Biochemist: What surface does the binder cover on this target, a DUF6984 family protein from Hymenobacter?

The target sequence is MSRPLTAKEHFLVTLLLTGTAYADQLLPCLSEQRVTEMGDGSMGSVQFYPPSVNAERRFGDAVAEVWLKDEDGMSVLVTLLVDQHGQLHELDVWKVDFSPTVNLQIPSCN

The starting minibinder is GFKLKDGALVGYSVDKNGNVKLKVIEGESEDVKKFIAEHIEAVKSSKSKSEYKEKVKEILEKYVSPEEIEQVAKEAPELFKMYVSVIAKKNQ

This is the structural model for those sequences.
């Protein structure tokens, strides 16, 4: 069910966290993070499994976003979200035509 | 701005409370009012982000030409994220 971040996901989360107030807290923990894939039409969104002892985990804030392109040229908005406790919550992938992501293109640091 | 299928040119803004405001810049259209109302209803009625995304897809297909969908996303990205913003406010 849950799995570690893929290399691409790890890079995206790093990209999104860099320069934010969350970077020092969250970047060192990325290799230990686990995620589940969301049923969002195969666009590629994942939900983070938080190390929480509380009963309820809720969306808190959108930390950062970036516009990327999929292999087919369609724009994709990728957003990093934290929960109400400031822990990683979701990596949201919105391909603008809602079709499945073929191969999300990551500029520069491939 | 972006253009609806009926030719209306629509402006987009987000107020200080995070509410999306759509205004007709040019033309007159009942479709602009319906677009806004259907989007608000999708936010209120959706129980998951997946459900919300599907409703937004249907709304955009109804009122926006396929060629304009990317322009809408770039001009008014909060329309694609509106559910997330509303849930964040409910959790405060």

Structural biologist: Mostly strands and adjoining loops, where the target's hydrophobic W94, V96 and F98 lie alongside acidic D40, E65, E90 and D92. The binder covers them with its second and third helices. All structures and binding changes here are computed predictions, not measurements.

Biochemist: What is the expected outcome of E70I+A73L?

Structural biologist: Binding is likely much impaired. In the binder's third helix, E70 forms a salt bridge with target K69 and hydrogen bonds with S75, while A73 rests against V96. Isoleucine cannot make those polar contacts, and leucine may crowd V96, but the mutant has no reliable pose to inspect.

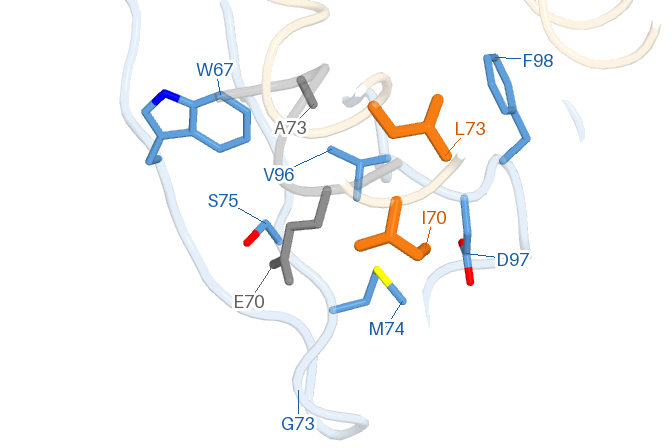
E70I+A73L near target S75 and V96, with old side chains gray, new ones orange and target residues blue. Only one of the repeated predictions is pictured each time, with dashes for its possible hydrogen bonds; only those that persist from model to model count as bonds in the text.

Biochemist: Would it bind better or worse after A73L+I87L?

Structural biologist: Far worse, by prediction, and its placement is uncertain. Binder I87 has no lasting target contact to lose. Both mutants so far share A73L, hinting at little room beside target V96, though neither isolates it.

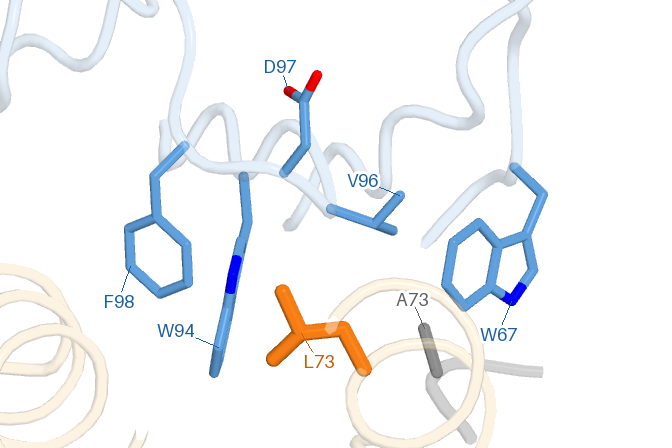
A73L near target W94, V96 and F98.

Biochemist: Would K57M be a gain or a loss?

Structural biologist: A large predicted loss. K57, in the binder's second helix, lies against target F98. Methionine could plausibly do likewise, yet no dependable complex emerges. Perhaps lysine's charge matters, since it can interact with an aromatic ring.

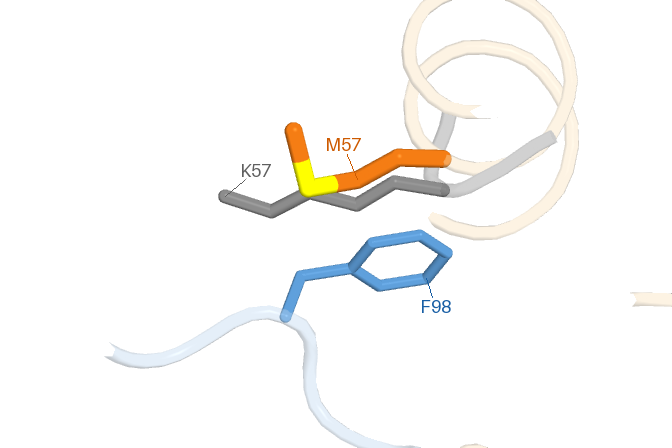
K57M beside target F98.

Biochemist: What does K57L+P77L do to complex formation?

Structural biologist: It is predicted to be strongly disfavoured, with no settled pose. Another hydrophobic side chain replaces the lysine against target F98, while binder P77, which only grazes target W67, becomes bulkier. Either could be responsible.

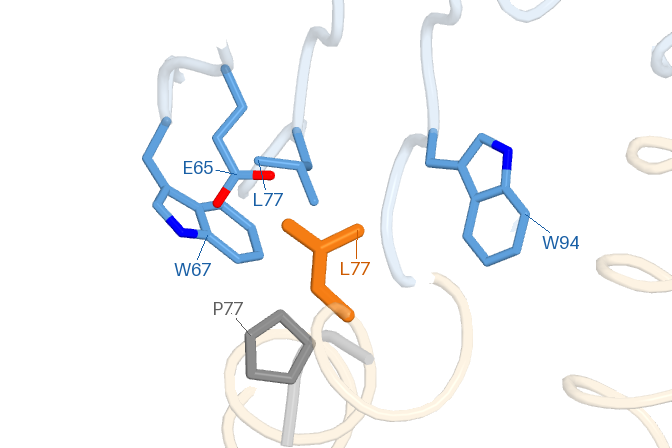
P77L near target W67 and W94, with the mutant laid onto the earlier design's pose.

Biochemist: How does K74P affect the bound state?

Structural biologist: It is predicted to be destabilised. Binder K74 sits near target K69, so removing its charge could relieve repulsion. But proline lacks a backbone NH and may distort the third helix. The resulting pose is too uncertain to tell.

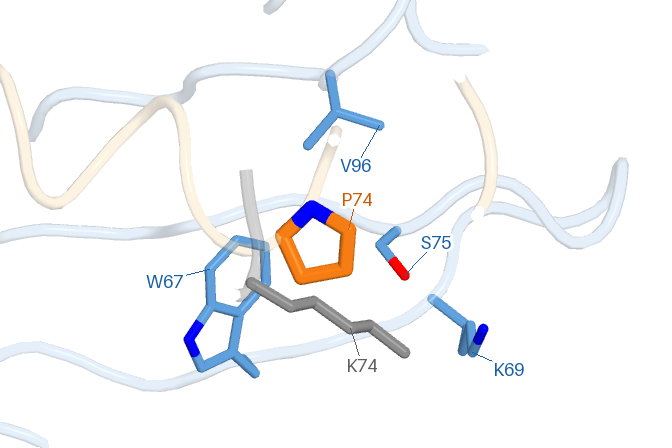
K74P near target W67 and K69, with the mutant laid onto the earlier design's pose.

Biochemist: What do you expect from E70H+P77A?

Structural biologist: Likely improved binding, making this the best design so far. H70 gives up glutamate's bonds to target K69 and S75 and lies against M74, V96 and D97. A77 meets target W94, and alanine may suit the helix better than proline. The pose shifts: binder K49 trades its D92 salt bridge for one with E65 and hydrogen bonds to T79, while binder K81 loses its E65 bridge. Both mutations carry forward, with the credit undivided.

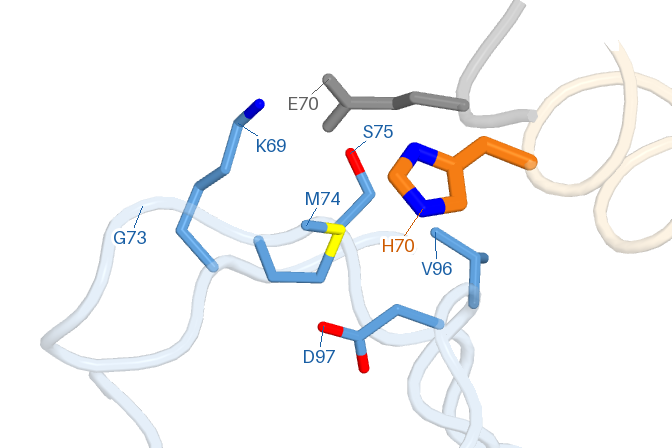
E70H near target M74, V96 and D97.

Biochemist: Better or worse after K49T+K74H?

Structural biologist: Worse than the best design so far, the prediction says. From the second helix, K49 reaches target E65, T79, D92 and W94, whereas the shorter threonine contacts only E90. H74 keeps target W67 but loses V96, and the pose shifts. I suspect lysine's lost reach at position 49.

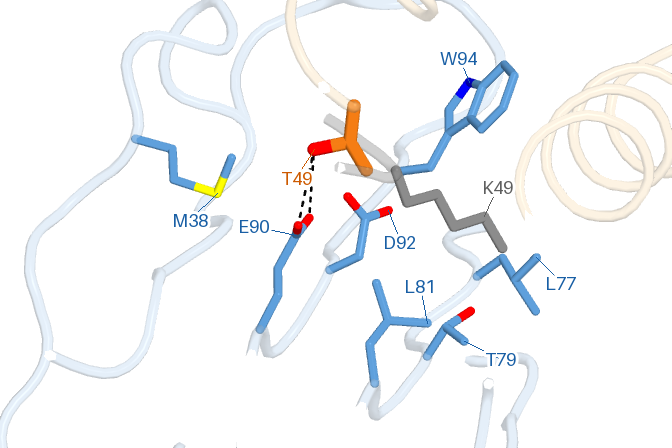
K49T near target T79, E90, D92 and W94.

Biochemist: Is H39F a gain or a loss?

Structural biologist: A predicted gain, so it joins the best design so far. Neither side chain at this first-helix position holds a target contact. Elsewhere, binder K49 picks up target L81, binder I69 meets F98, and binder K81 regains its E65 bridge, while binder E78 leaves W67. The effect seems indirect, perhaps through the binder's own packing.

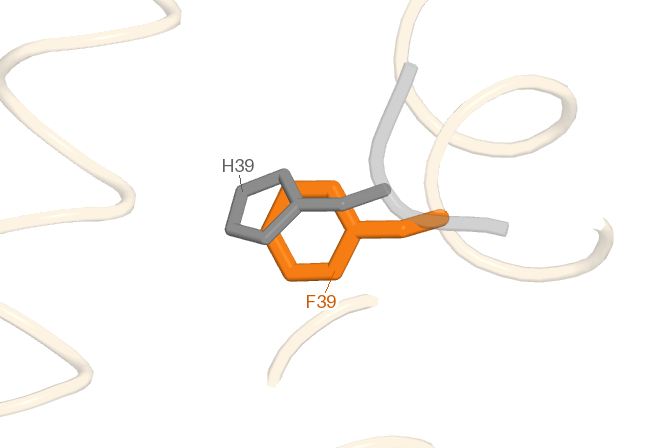
H39F, with no target residue close enough to be drawn.

Biochemist: And complex formation with V86T?

Structural biologist: Predicted to be essentially unaffected. This third-helix position stays clear of the target either way, and threonine resembles valine in shape. The design keeps valine.

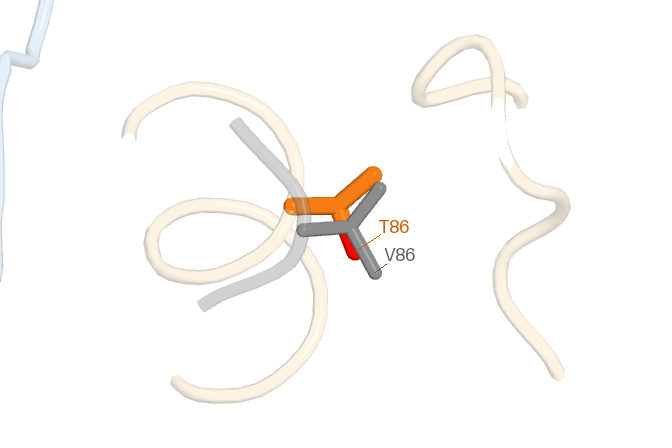
V86T, with no target residue near enough to show.

Biochemist: How would you characterise the bound state with A77F+I87M?

Structural biologist: Greatly destabilised in the model. Binder A77 touches target W94, and phenylalanine adds E65 and L77, while position 87 stays out of contact. But binder K49 switches its salt bridge from E65 to D92, and binder V56 loses W94. The larger ring may disturb its neighbours, though methionine could contribute.

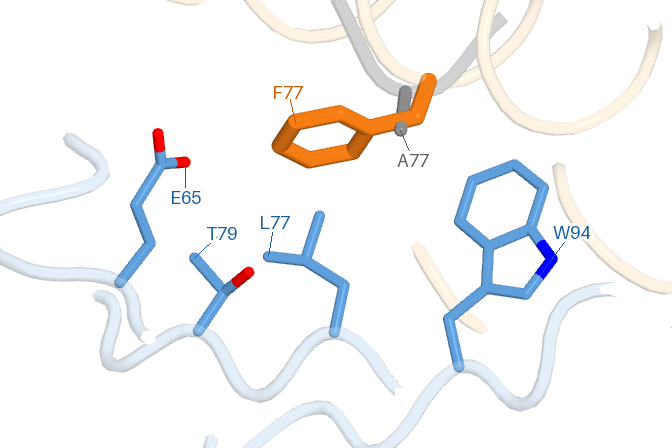
A77F among target E65, L77 and W94.

Biochemist: What is the likely outcome of S50H+K53M?

Structural biologist: Likely impaired binding. Binder K53, in the second helix, lies against target M43, W94 and F98, forms salt bridges with D40 and D92, and hydrogen bonds to S45 and the V93 backbone. Methionine keeps only the hydrophobic contacts, probably the main cost. H50 retains serine's contacts with target M38 and E90 and adds a backbone hydrogen bond to D92.

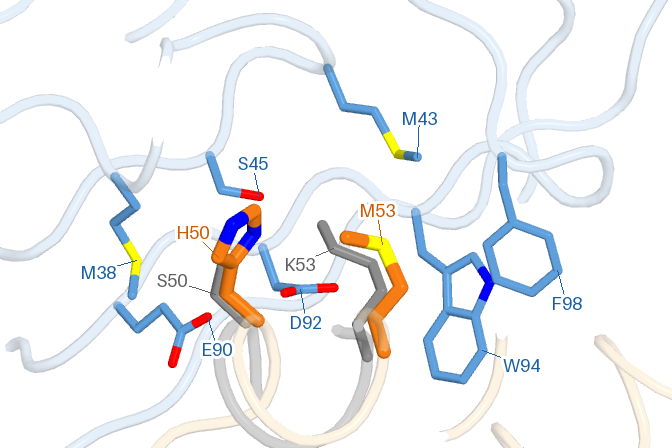
S50H+K53M near target M38, D92, W94 and F98.

Biochemist: Would S48F+K53A bind better or worse?

Structural biologist: Much worse, according to the model, which cannot place it reliably. Alanine has neither K53's charge nor its long packing surface. Binder S48, in a loop, only brushes target M38, F59 and E90, and phenylalanine's effect there cannot be separated out.

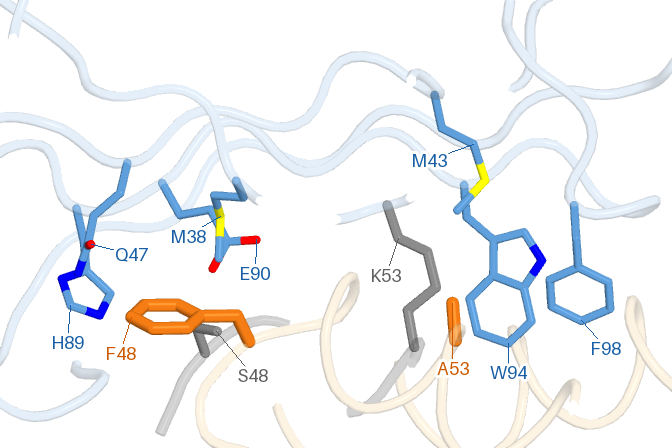
S48F+K53A near target M38, E90 and W94.

Biochemist: Is K53F alone a gain or a loss?

Structural biologist: A heavy predicted loss, again without a trustworthy pose. A ring might seem suited to target W94 and F98, but it is wider than lysine and offers D40 and D92 no countercharge. The site appears to need a slender, charged side chain.

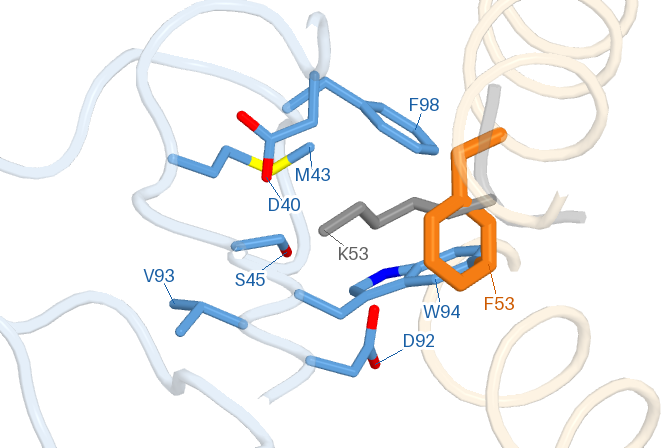
K53F among target D40, D92, W94 and F98.

Biochemist: What happens to complex formation with K47W+S48K?

Structural biologist: It is predicted to be sharply disfavoured. The original loop residues skim the target around F59, H89 and E90, and neither replacement finds a stable contact. The pose shifts, and neighbouring K49 loses its bonds to target E65, T79 and E90. The loop may help position that lysine.

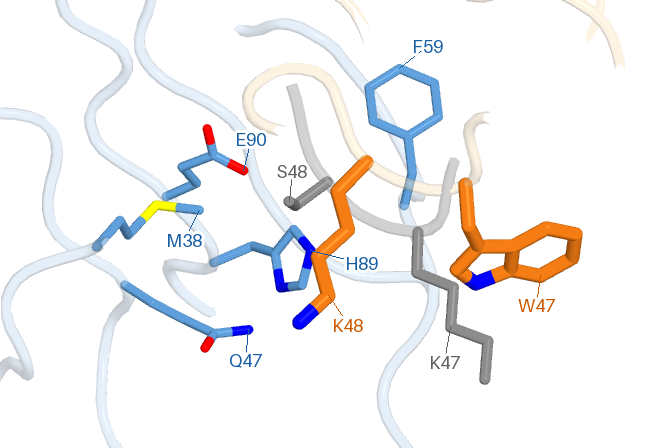
K47W+S48K near target F59, H89 and E90.

Biochemist: And the bound state after K49W+V84W?

Structural biologist: Strongly destabilised, as modelled. W49 packs against target F59, L81, D92 and W94 but lacks lysine's salt bridge and hydrogen bonds. In the third helix, W84 keeps valine's contact with target F59 but exchanges D61 and A62 for R58. Binder S50 also loses M38 and E90, so the added bulk may unseat that region.

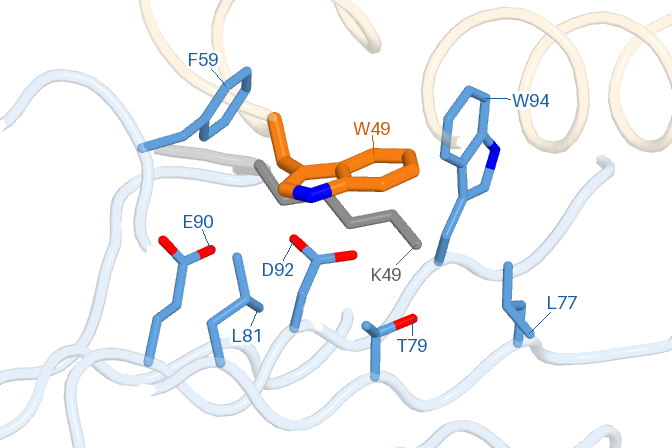
K49W near target F59, L81, D92 and W94.

Biochemist: What do you expect of K49R?

Structural biologist: Binding is likely impaired. Arginine keeps the charge and still touches target T79, L81 and D92, but loses the E65 bridge, the hydrogen bonds to T79 and E90, and the W94 contact. Lysine's compact tip seems to fit where a broad guanidinium does not.

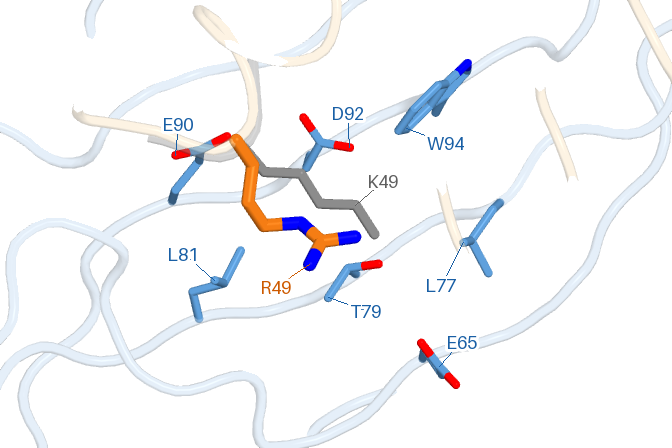
K49R near target E65, T79 and D92.

Biochemist: Better or worse with K53R+K81E?

Structural biologist: Worse, as predicted. R53 reproduces all of lysine's contacts. Binder E81 gains a hydrogen bond to target T79 but replaces a salt bridge to E65 with like charges side by side, and binder K49 loses its E65 bridge too. That points toward the charge reversal, without clearing arginine.

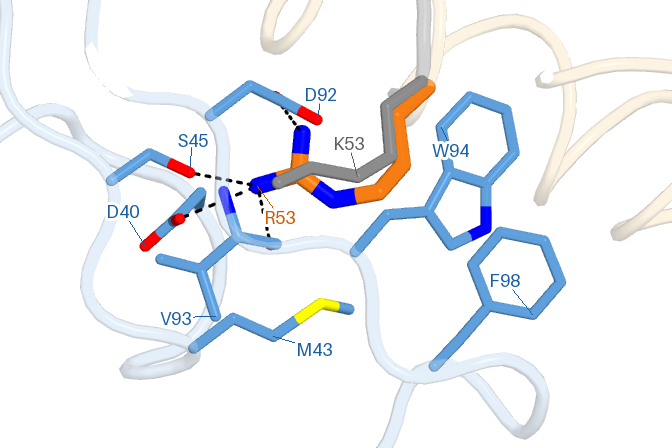
K53R among target D40, D92, W94 and F98.

Biochemist: Would K74R+Y83R be a gain or a loss?

Structural biologist: A computed gain, and both enter the best design so far. R74 keeps lysine's contact with target W67, drops V96 and adds a hydrogen bond to S75. Binder Y83 lies against target F59, which R83 hardly reaches. The new hydrogen bond is a plausible benefit, but neither mutation appears alone.

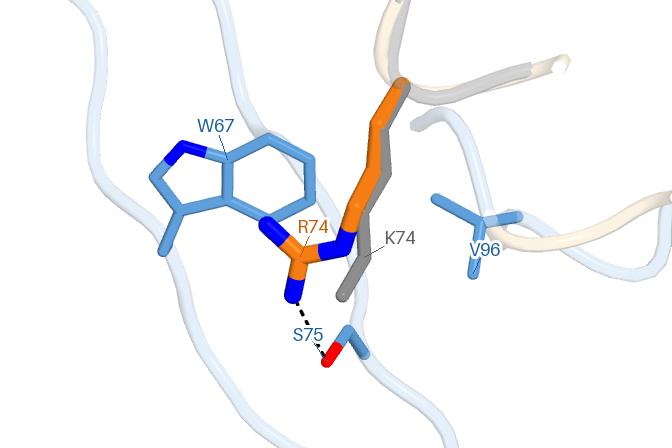
K74R near target W67, S75 and V96.

Biochemist: How does Y52K affect complex formation?

Structural biologist: It is predicted to be heavily disfavoured, leaving no credible pose. Y52, in the binder's second helix, rests against target W94. Lysine removes that aromatic packing and puts a charge by a hydrophobic surface, which may explain the drop.

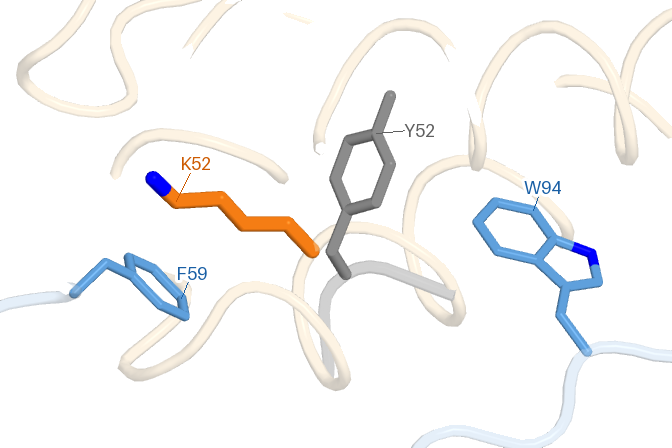
Y52K near target F59 and W94, with the mutant laid onto the earlier design's pose.

Biochemist: Which design comes out best overall?

Structural biologist: The one carrying H39F+E70H+K74R+P77A+Y83R. Its predicted binding is far better than the starting design's, and its modelled interface is confident.

Its sequence is GFKLKDGALVGYSVDKNGNVKLKVIEGESEDVKKFIAEFIEAVKSSKSKSEYKEKVKEILEKYVSPEEIHQVAREAAELFKMRVSVIAKKNQ

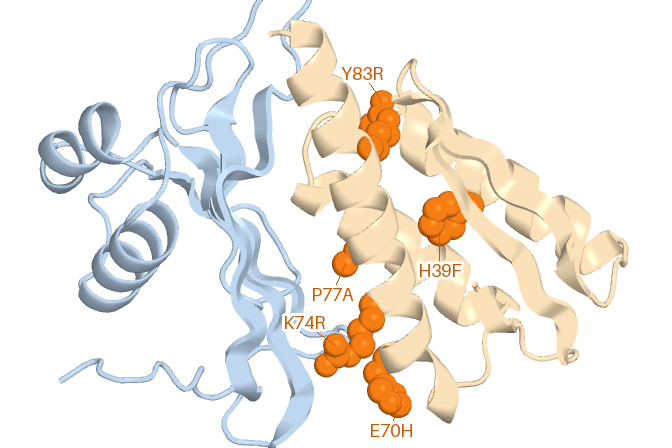
The whole final complex, with the target pale blue, the binder pale orange and side chains that differ from the start as orange spheres.

Biochemist: So what does this target want from a binder?

Structural biologist: The predictions favour lysines at binder positions 49 and 53, combining packing against target W94 with polar bonds: K49 to T79 and E90, and K53 to S45, D92 and V93. They also favour aromatic Y52 against W94, K57 against F98, and positively charged K81 opposite E65. Small alanines at 73 and 77 appear to suit the hydrophobic patch around W94, while binder F80 and V84 cover target F59.

H70 beside target V96 and R74 beside W67 and S75 belong to favoured pairs of mutations, and F39 seems to help from outside the interface. The predictions argue against hydrophobic replacements for lysines 49, 53 and 57, arginine at 49 and proline at 74. Less certainly, since these come in pairs, they discourage bulk at 73, 77 or the 47–48 loop, and an acidic side chain facing target E65.